# Mutating a nanobody against a Vallitalea DUF1292 protein

The target was a DUF1292 domain-containing protein from Vallitalea, and the sequence used may be just one domain of it. The site combined acidic, partly hydrophobic loops with a helical stretch and a few strand residues.

Target sequence: METIVFTFEETGEDVEFAILSSLEYEEETYLLAVEKDELELDDMTAYVLKAISLDGEDVIYEIVDDDDELLPVSEKLMDLVEDIDIDM

Starting nanobody (VHH): QVQLVESGGGSVQAGGSLRLSCAASGQTDYIYILGWFRQAPGKEREGVAALKRSDGKTYYADSVKGRFTVSLDNAKNTVYLQMNSLKPEDTALYYCAASENLRLRRGRSLYFDYWGQGTQVTVSA

In silico complex, binder last:
């Protein structure tokens, strides 16, 4: 399972995210991620992370929170998670 | 916040049909899956049918395949359950439920955030 460490700007807190899916959309790279420590819980909230290039070589991620960007990307990322069980 | 209101329940004899409706209101843009569940007295709540909003893909419990059809009217934010060839075993309280984007359960099952109050379906022999 791939993971990344993300630092929340408002708190300065470092959180390890597990990556559930990735998407190239309109020349941007997006990740669907959940906090690694929450993988054992029954209720998880996923985040959409957007790759941002810094210094030409390094990549950081920002959380997408703008509805116009988030809505189409989040649906596509959810569809790409291979093991989502819609158990009827 | 999303609110779900079911309607269309009632009593019918075996072999009959009913159509349930569920109107969704509020912040509906983030709804990923809309579904129908049912619960008979003394039994666990079970899934009946579901529809993915993005592509219209549908899912059914084996017990209702071929008899029930789920559909969506996006303009009205209303999901329907057409129930044909009803059996006494279909008697239950039927619930509409919605799962938002970005919500998951352990084991990668969908988490249903919102639930209606339910509408009763009674099928007599």
């Amino acid at each position: 399972m791939e993971t990344i460490v993300f630092t929340f700007e408002e708190t300065g807190e470092d959180v390890e995210f597990a990556i559930l899916s990735s998407l190239e959309y309109e020349e941007e790279t997006y990740l669907l991620a959940v906090e690694k420590d929450e993988l054992e819980l029954d209720d998880m909230t996923a985040y959409v992370l957007k790759a941002i290039s810094l210094d030409g070589e390094d990549v950081i991620y920002e959380i997408v929170d703008d509805d116009d960007e988030l809505l189409p990307v989040s649906e596509k990322l959810m569809d790409l998670v291979e093991d989502i069980d819609i158990d009827m | 916040q999303v609110q779900l209101v079911e309607s269309g329940g009632g009593s019918v004899q075996a072999g009959g049909s009913l159509r349930l409706s569920c109107a969704a209101s509020g912040q509906t843009d983030y709804i990923y899956i809309l579904g129908w569940f049912r619960q008979a007295p003394g039994k666990e709540r079970e899934g009946v049918a579901a529809l993915k909003r993005s592509d219209g893909k549908t899912y059914y419990a084996d017990s209702v395949k071929g008899r029930f059809t789920v559909s969506l009217d996006n303009a009205k934010n209303t999901v329907y359950l057409q129930m044909n060839s009803l059996k006494p075993e279909d008697t239950a309280l039927y619930y509409c439920a919605a799962s938002e984007n970005l919500r998951l359960r352990r084991g990668r099952s969908l988490y249903f955030d919102y639930w209606g109050q339910g509408t009763q379906v009674t099928v007599s022999a």

Numbering runs sequentially along each chain, without an antibody numbering scheme. All structures and binding changes here were computed, and only experiments could confirm them.

At the start, the binder's CDR1 lay against the target's helical stretch, CDR2 reached target Asp79 and Ile86, and CDR3 ran along both target loops. Each mutant was built from, and compared with, the best design so far, called the working design.

## Ser54Asn, Leu102Gly and Leu104Trp

This mutant gave a large predicted loss and was dropped. In CDR2, Ser54 had hydrogen bonded to target Asp79. In CDR3, Leu102 had packed against target Ala46 and Ser74, and Leu104 against Ile84, with backbone hydrogen bonds to target Ala46 and Met44 respectively. The mutant could not be placed reliably. Removing one leucine side chain and enlarging the other may have unsettled the loop, but no single mutation could be blamed.

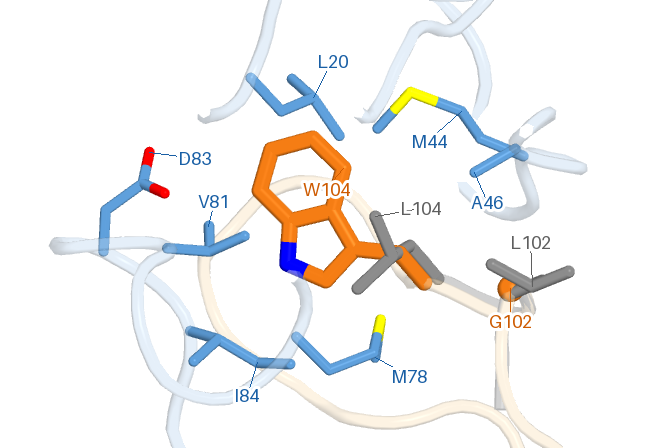
Leu104Trp and Leu102Gly near target Met44, Ala46, Met78 and Ile84, with old side chains gray, new ones orange and target residues blue. Throughout, dashed lines are the polar contacts of just the one model drawn; the text counts only contacts that most of the models share.

## Arg108Glu

Predicted affinity was higher with Arg108Glu, which entered the working design. In CDR3, Arg108 had formed a backbone hydrogen bond with target Asp85, whereas the glutamate made no consistent contact. Elsewhere, binder Ile33 picked up target Ile86 and binder Leu102 reached Leu70, though binder Arg106 lost its salt bridge to Asp42. Adding negative charge against an acidic target is an odd way to improve, and the local contacts did not explain it.

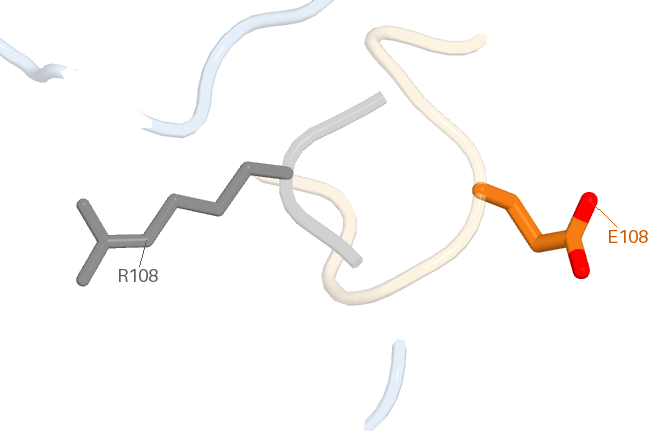
Arg108Glu, with the old binder superposed on the new pose and no target residue near enough to draw.

## Leu102Ile

The modelled interaction got much weaker with Leu102Ile, so leucine stayed. Binder Leu102 had nestled among target Ala46, Leu70, Ser74 and Met78 while bonding to the Ala46 backbone. With isoleucine, no trustworthy pose emerged. The two residues are the same size, but isoleucine branches next to the backbone, which suggested that shape mattered here.

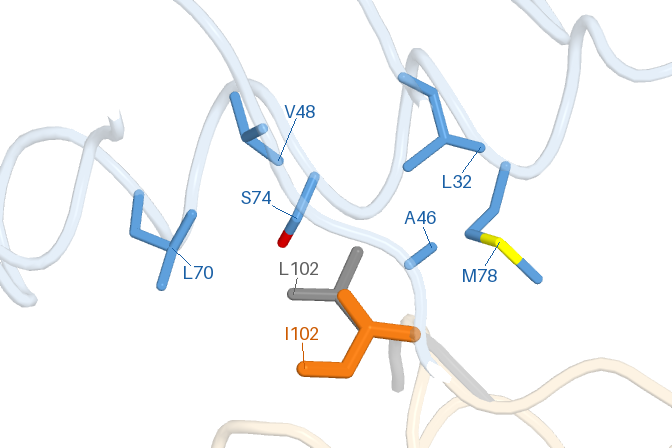
Leu102Ile beside target Ala46, Val48, Leu70, Ser74 and Met78.

## Leu102Phe

Phenylalanine at the same position brought a predicted loss and was not kept. It preserved the backbone bond and the packing on target Leu70 and Ser74, but gave up packing on Ala46 and Met78. Binder Leu104 also lost its packing on target Met44. The flat ring probably fitted this hydrophobic patch less well than leucine.

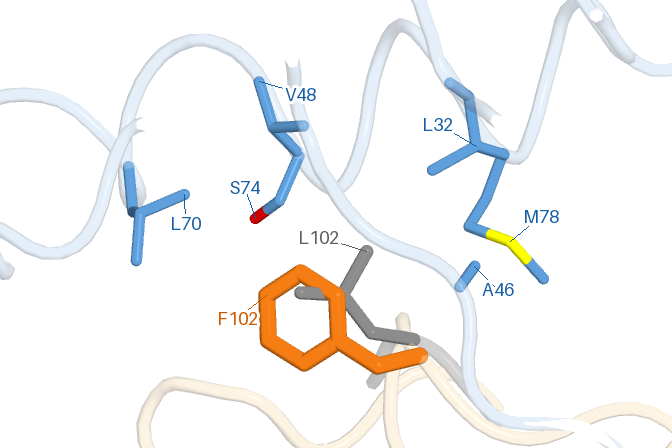
Leu102Phe with target Ala46, Leu70, Ser74 and Met78 around it.

## Arg103Tyr

Predicted affinity was lower with Arg103Tyr, and the working design stood. In CDR3, Arg103 had formed a salt bridge with target Asp43. Tyrosine still touched and hydrogen bonded to that aspartate, but a neutral hydroxyl was probably a poor substitute for a positive charge on so acidic a loop.

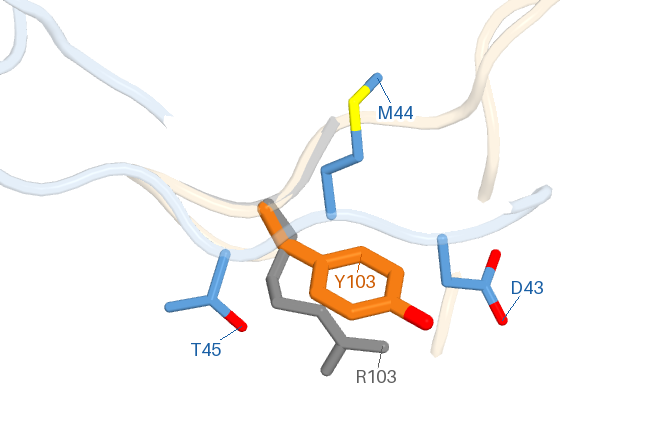
Arg103Tyr next to target Asp43, Met44 and Thr45.

## Tyr30Ser, Arg105Leu and Arg106His

Together these caused a large predicted loss and were discarded. In CDR1, Tyr30 had hydrogen bonded to target Asp67 and packed on Leu71. In CDR3, Arg105 had paired with target Asp43, while Arg106 lay against Leu39 and bonded to the Leu39 and Asp42 backbones. The mutant's placement was too uncertain to read contacts from. Shrinking a helix contact while removing positive charge may have weakened separate parts of the interface at once.

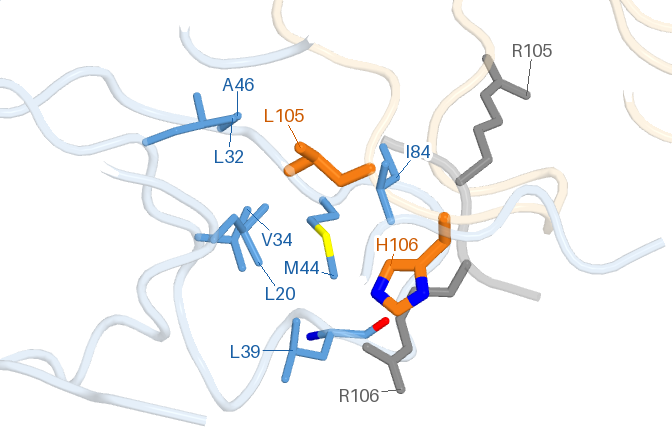
Arg106His and Arg105Leu with target Val34, Leu39, Met44 and Ala46.

## Asp29Leu, Arg103Lys and Arg106Ser

Predicted affinity was essentially unchanged, and the mutant was not adopted. In CDR1, Leu29 packed on target Leu71 as the aspartate had. Binder Lys103 kept a positive charge but lost the Asp43 salt bridge, only brushing the target. Binder Ser106 retained the backbone bond to target Asp42 and lost the Leu39 contacts. Opposing effects may have cancelled, so none of these mutations was shown to be neutral alone.

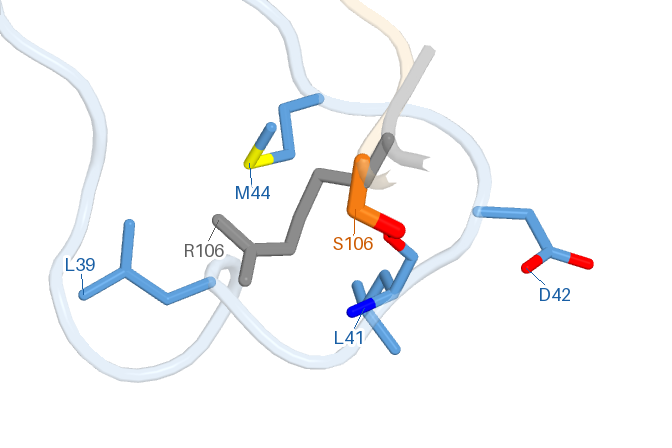
Arg106Ser near target Leu39, Leu41, Asp42 and Met44.

## Asn101Leu

Asn101Leu produced a predicted gain and joined Arg108Glu in the working design. This CDR3 position traded a hydrogen bond to target Ser74 for packing against Glu75. Binder Tyr32 and Ile33 also reached target Glu82 and Ile84, while binder Ser54 lost its bond to Asp79. Leucine could cover the nonpolar stem of the glutamate, and burying that helix surface plausibly outweighed the lost hydrogen bonds.

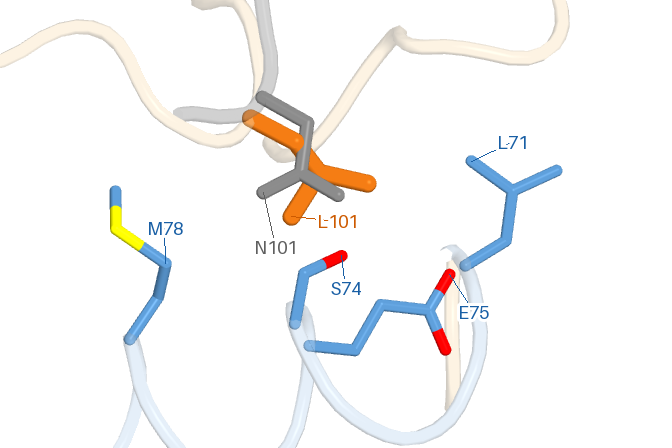
Asn101Leu against target Leu71, Ser74, Glu75 and Met78.

## Tyr30Leu, Leu104Phe and Ser109Lys

The modelled interaction got weaker with this combination, which was set aside. The pose shifted, and binder Leu30 merely grazed target Leu71, without tyrosine's hydrogen bond to Asp67. Binder Phe104 extended leucine's Met44 and Met78 contacts to target Leu20, Leu32, Ala46 and Ile84. In CDR3, Lys109 rested on target Asp85, where serine had bonded to the Asp83 backbone. The extra packing apparently did not make up for what was lost, though the individual effects could not be separated.

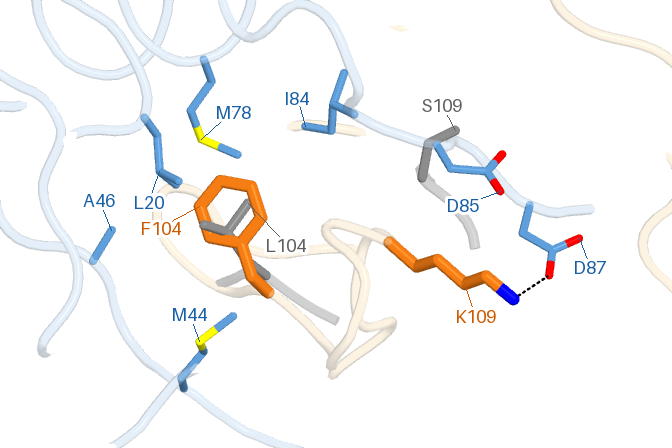
Leu104Phe and Ser109Lys with target Leu20, Met44, Met78, Ile84 and Asp85.

## Leu110Val, Tyr111Lys and Phe112Tyr

These CDR3 mutations raised predicted affinity, and all were carried forward. Binder Leu110 had packed on target Ile84. In the shifted pose, valine added Ile86 and a backbone bond to Asp85. Binder positions 111 and 112 had lacked stable contacts, but now Lys111 lay against target Asp43 and Tyr112 hydrogen bonded to the Ile86 backbone. Binder Phe37, in the framework, and Ala50 also met target Met88. A better grip on the target's tail and a charge suited to Asp43 were plausible reasons, with the credit belonging to the set.

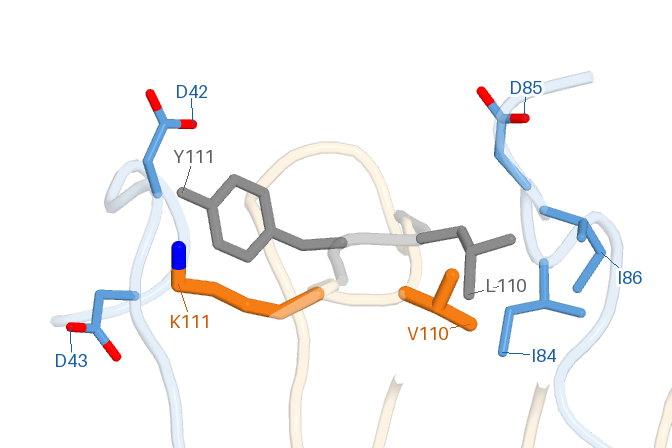
Leu110Val and Tyr111Lys near target Asp43, Ile84, Asp85 and Ile86, with the old binder superposed on the new pose.

## Arg106Ser

On its own, Arg106Ser gave a predicted loss, so arginine remained. Serine kept the packing on target Glu40 and the backbone bond to Leu41, but not the salt bridge to Asp42 that arginine made in this working design. Binder Glu108 and Val110 also lost their backbone bonds to target Asp85. The earlier neutral mutant containing Ser106 had started without that salt bridge and carried other mutations, either of which could explain the difference.

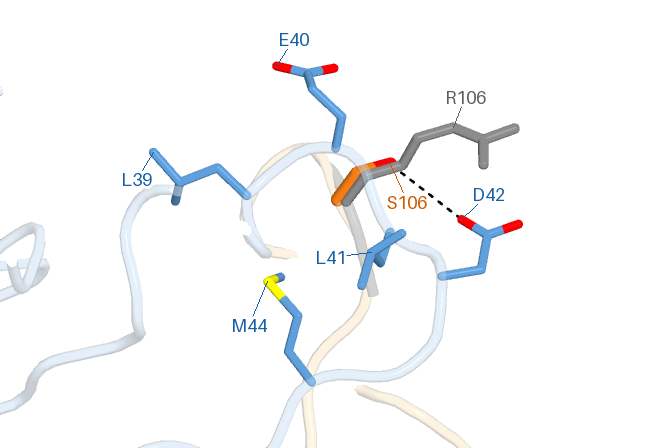
Arg106Ser alongside target Glu40, Leu41 and Asp42.

## Arg105Leu

Predicted affinity fell with Arg105Leu, and it was rejected. Binder Arg105 had rested on target Asp42, whereas leucine hardly reached Asp42, Asp43 or Met44. Binder Leu101 also lost contact with target Met78. A shorter, uncharged side chain seemed to offer this acidic loop little.

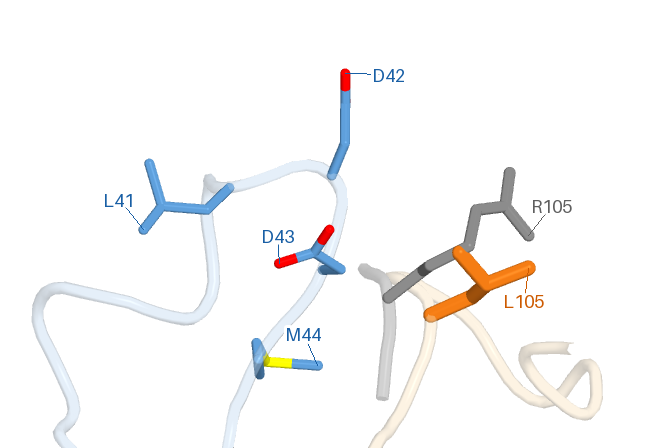
Arg105Leu beside target Asp42, Asp43 and Met44.

## Arg105Trp

Tryptophan there also weakened the modelled interaction and was not retained. It packed on target Asp42 as arginine had, while binder Asp113 came close to the like-charged target Asp43. With the leucine result, this suggested that arginine's charge mattered even without a direct salt bridge.

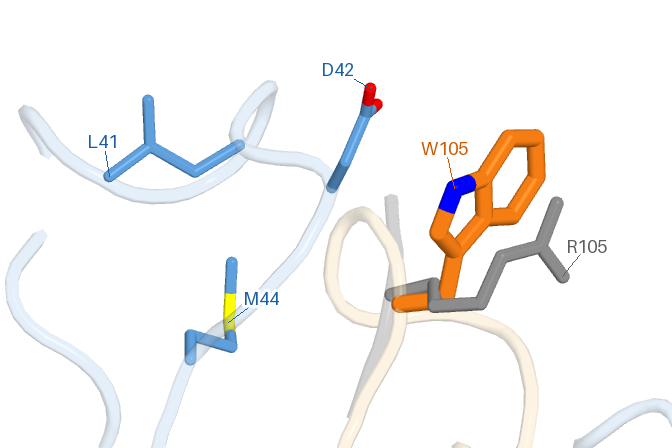
Arg105Trp near target Leu41, Asp42 and Met44.

## Tyr59Met, Arg103Met and Lys111His

The result was a predicted loss, leaving the working design as it was. In CDR2, Met59 kept tyrosine's packing on target Ile86 and Met88 and added Asp87. Binder Met103 lost arginine's salt bridge to target Asp43 and its hydrogen bonds to Thr45 and the Met44 backbone, while His111 only skimmed Asp43. Binder Lys52 and Lys57 gained salt bridges to target Asp85. Removing positive charge around Asp43 was a likely cost, though it was not isolated here.

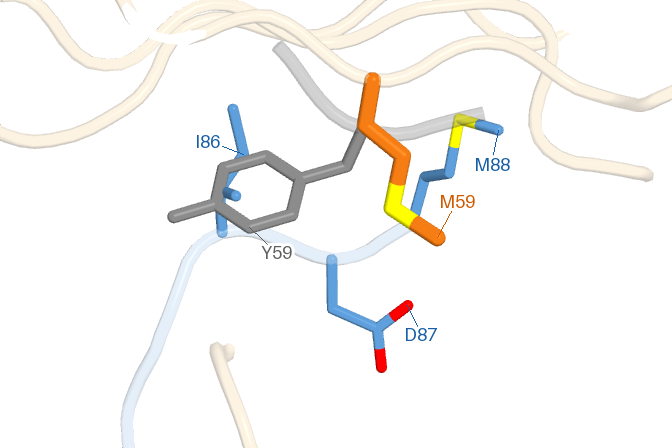
Tyr59Met against target Ile86, Asp87 and Met88.

## Leu102Tyr

Predicted affinity was far lower with Leu102Tyr, which was dropped. Tyrosine kept leucine's backbone bond and its packing on target Ala46, Val48 and Ser74, and even added Leu70 and a hydrogen bond to Ser74. Binder Phe37 lost target Met88. These contacts did not explain so large a loss, although a bulky ring may have strained a site suited to leucine.

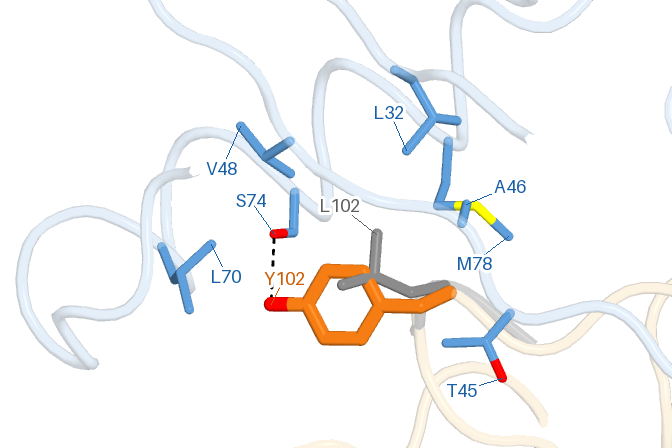
Leu102Tyr among target Ala46, Val48, Leu70 and Ser74.

## Arg103Tyr in the updated working design

Arg103Tyr again gave a predicted loss and was left out. Tyrosine only packed on target Thr45, replacing arginine's Asp43 salt bridge and its hydrogen bonds to Met44 and Thr45. Binder Arg105 also lost contact with target Asp42. Seeing a loss in both backgrounds supported the inference that this position suited a long, positive side chain.

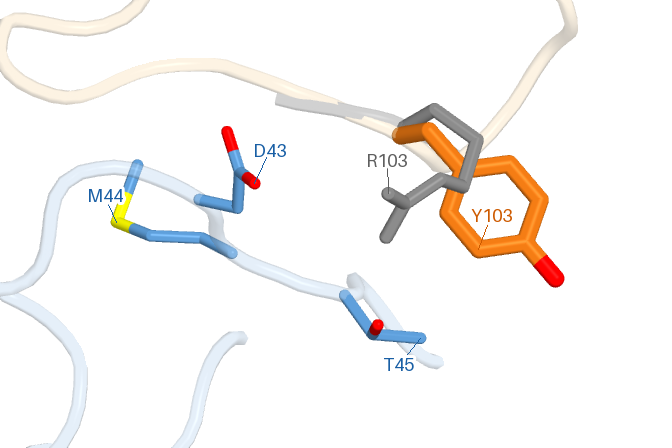
Arg103Tyr with target Asp43, Met44 and Thr45.

## What the predictions favor against this target

The best design carried Asn101Leu, Arg108Glu, Leu110Val, Tyr111Lys and Phe112Tyr. It showed a large predicted gain over the start, with a confidently modelled interface.

Final sequence: QVQLVESGGGSVQAGGSLRLSCAASGQTDYIYILGWFRQAPGKEREGVAALKRSDGKTYYADSVKGRFTVSLDNAKNTVYLQMNSLKPEDTALYYCAASELLRLRRGESVKYDYWGQGTQVTVSA

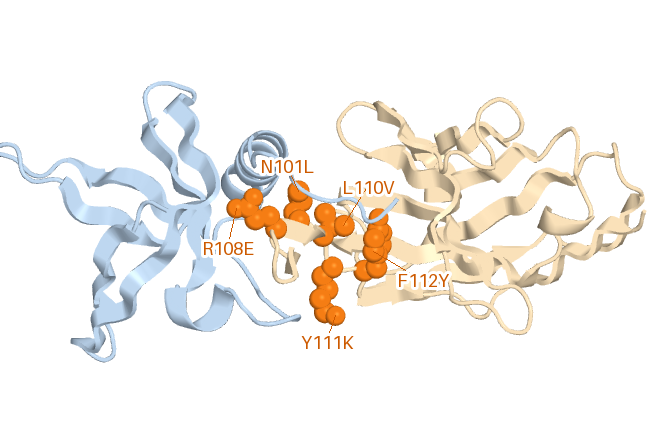
The final complex, with the target pale blue, the binder pale orange and the mutated side chains as orange spheres.

CDR3 carried most of the interface. The predictions favored leucine at binder 101, against the target helix, and at 102, against target Ala46, Val48 and Ser74. Backbone bonds from binder 102 and 104 held target Ala46 and Met44. Facing the target's acidic loop from Glu40 to Asp43, they favored arginine at binder 103, 105 and 106.

Binder Val110, Lys111 and Tyr112 were favored as a set, with valine and tyrosine on the target's tail and lysine at Asp43. Binder Glu108 was also preferred, for unclear reasons, and in the final model touched target Val81 and bonded to the Asp85 backbone. Binder Tyr30, Tyr32 and Lys52 held the helical stretch, but were never mutated alone.

The predictions argued against isoleucine or aromatic rings at binder 102, and against uncharged replacements for the arginines facing the acidic loop, even when the new side chain kept or added contacts.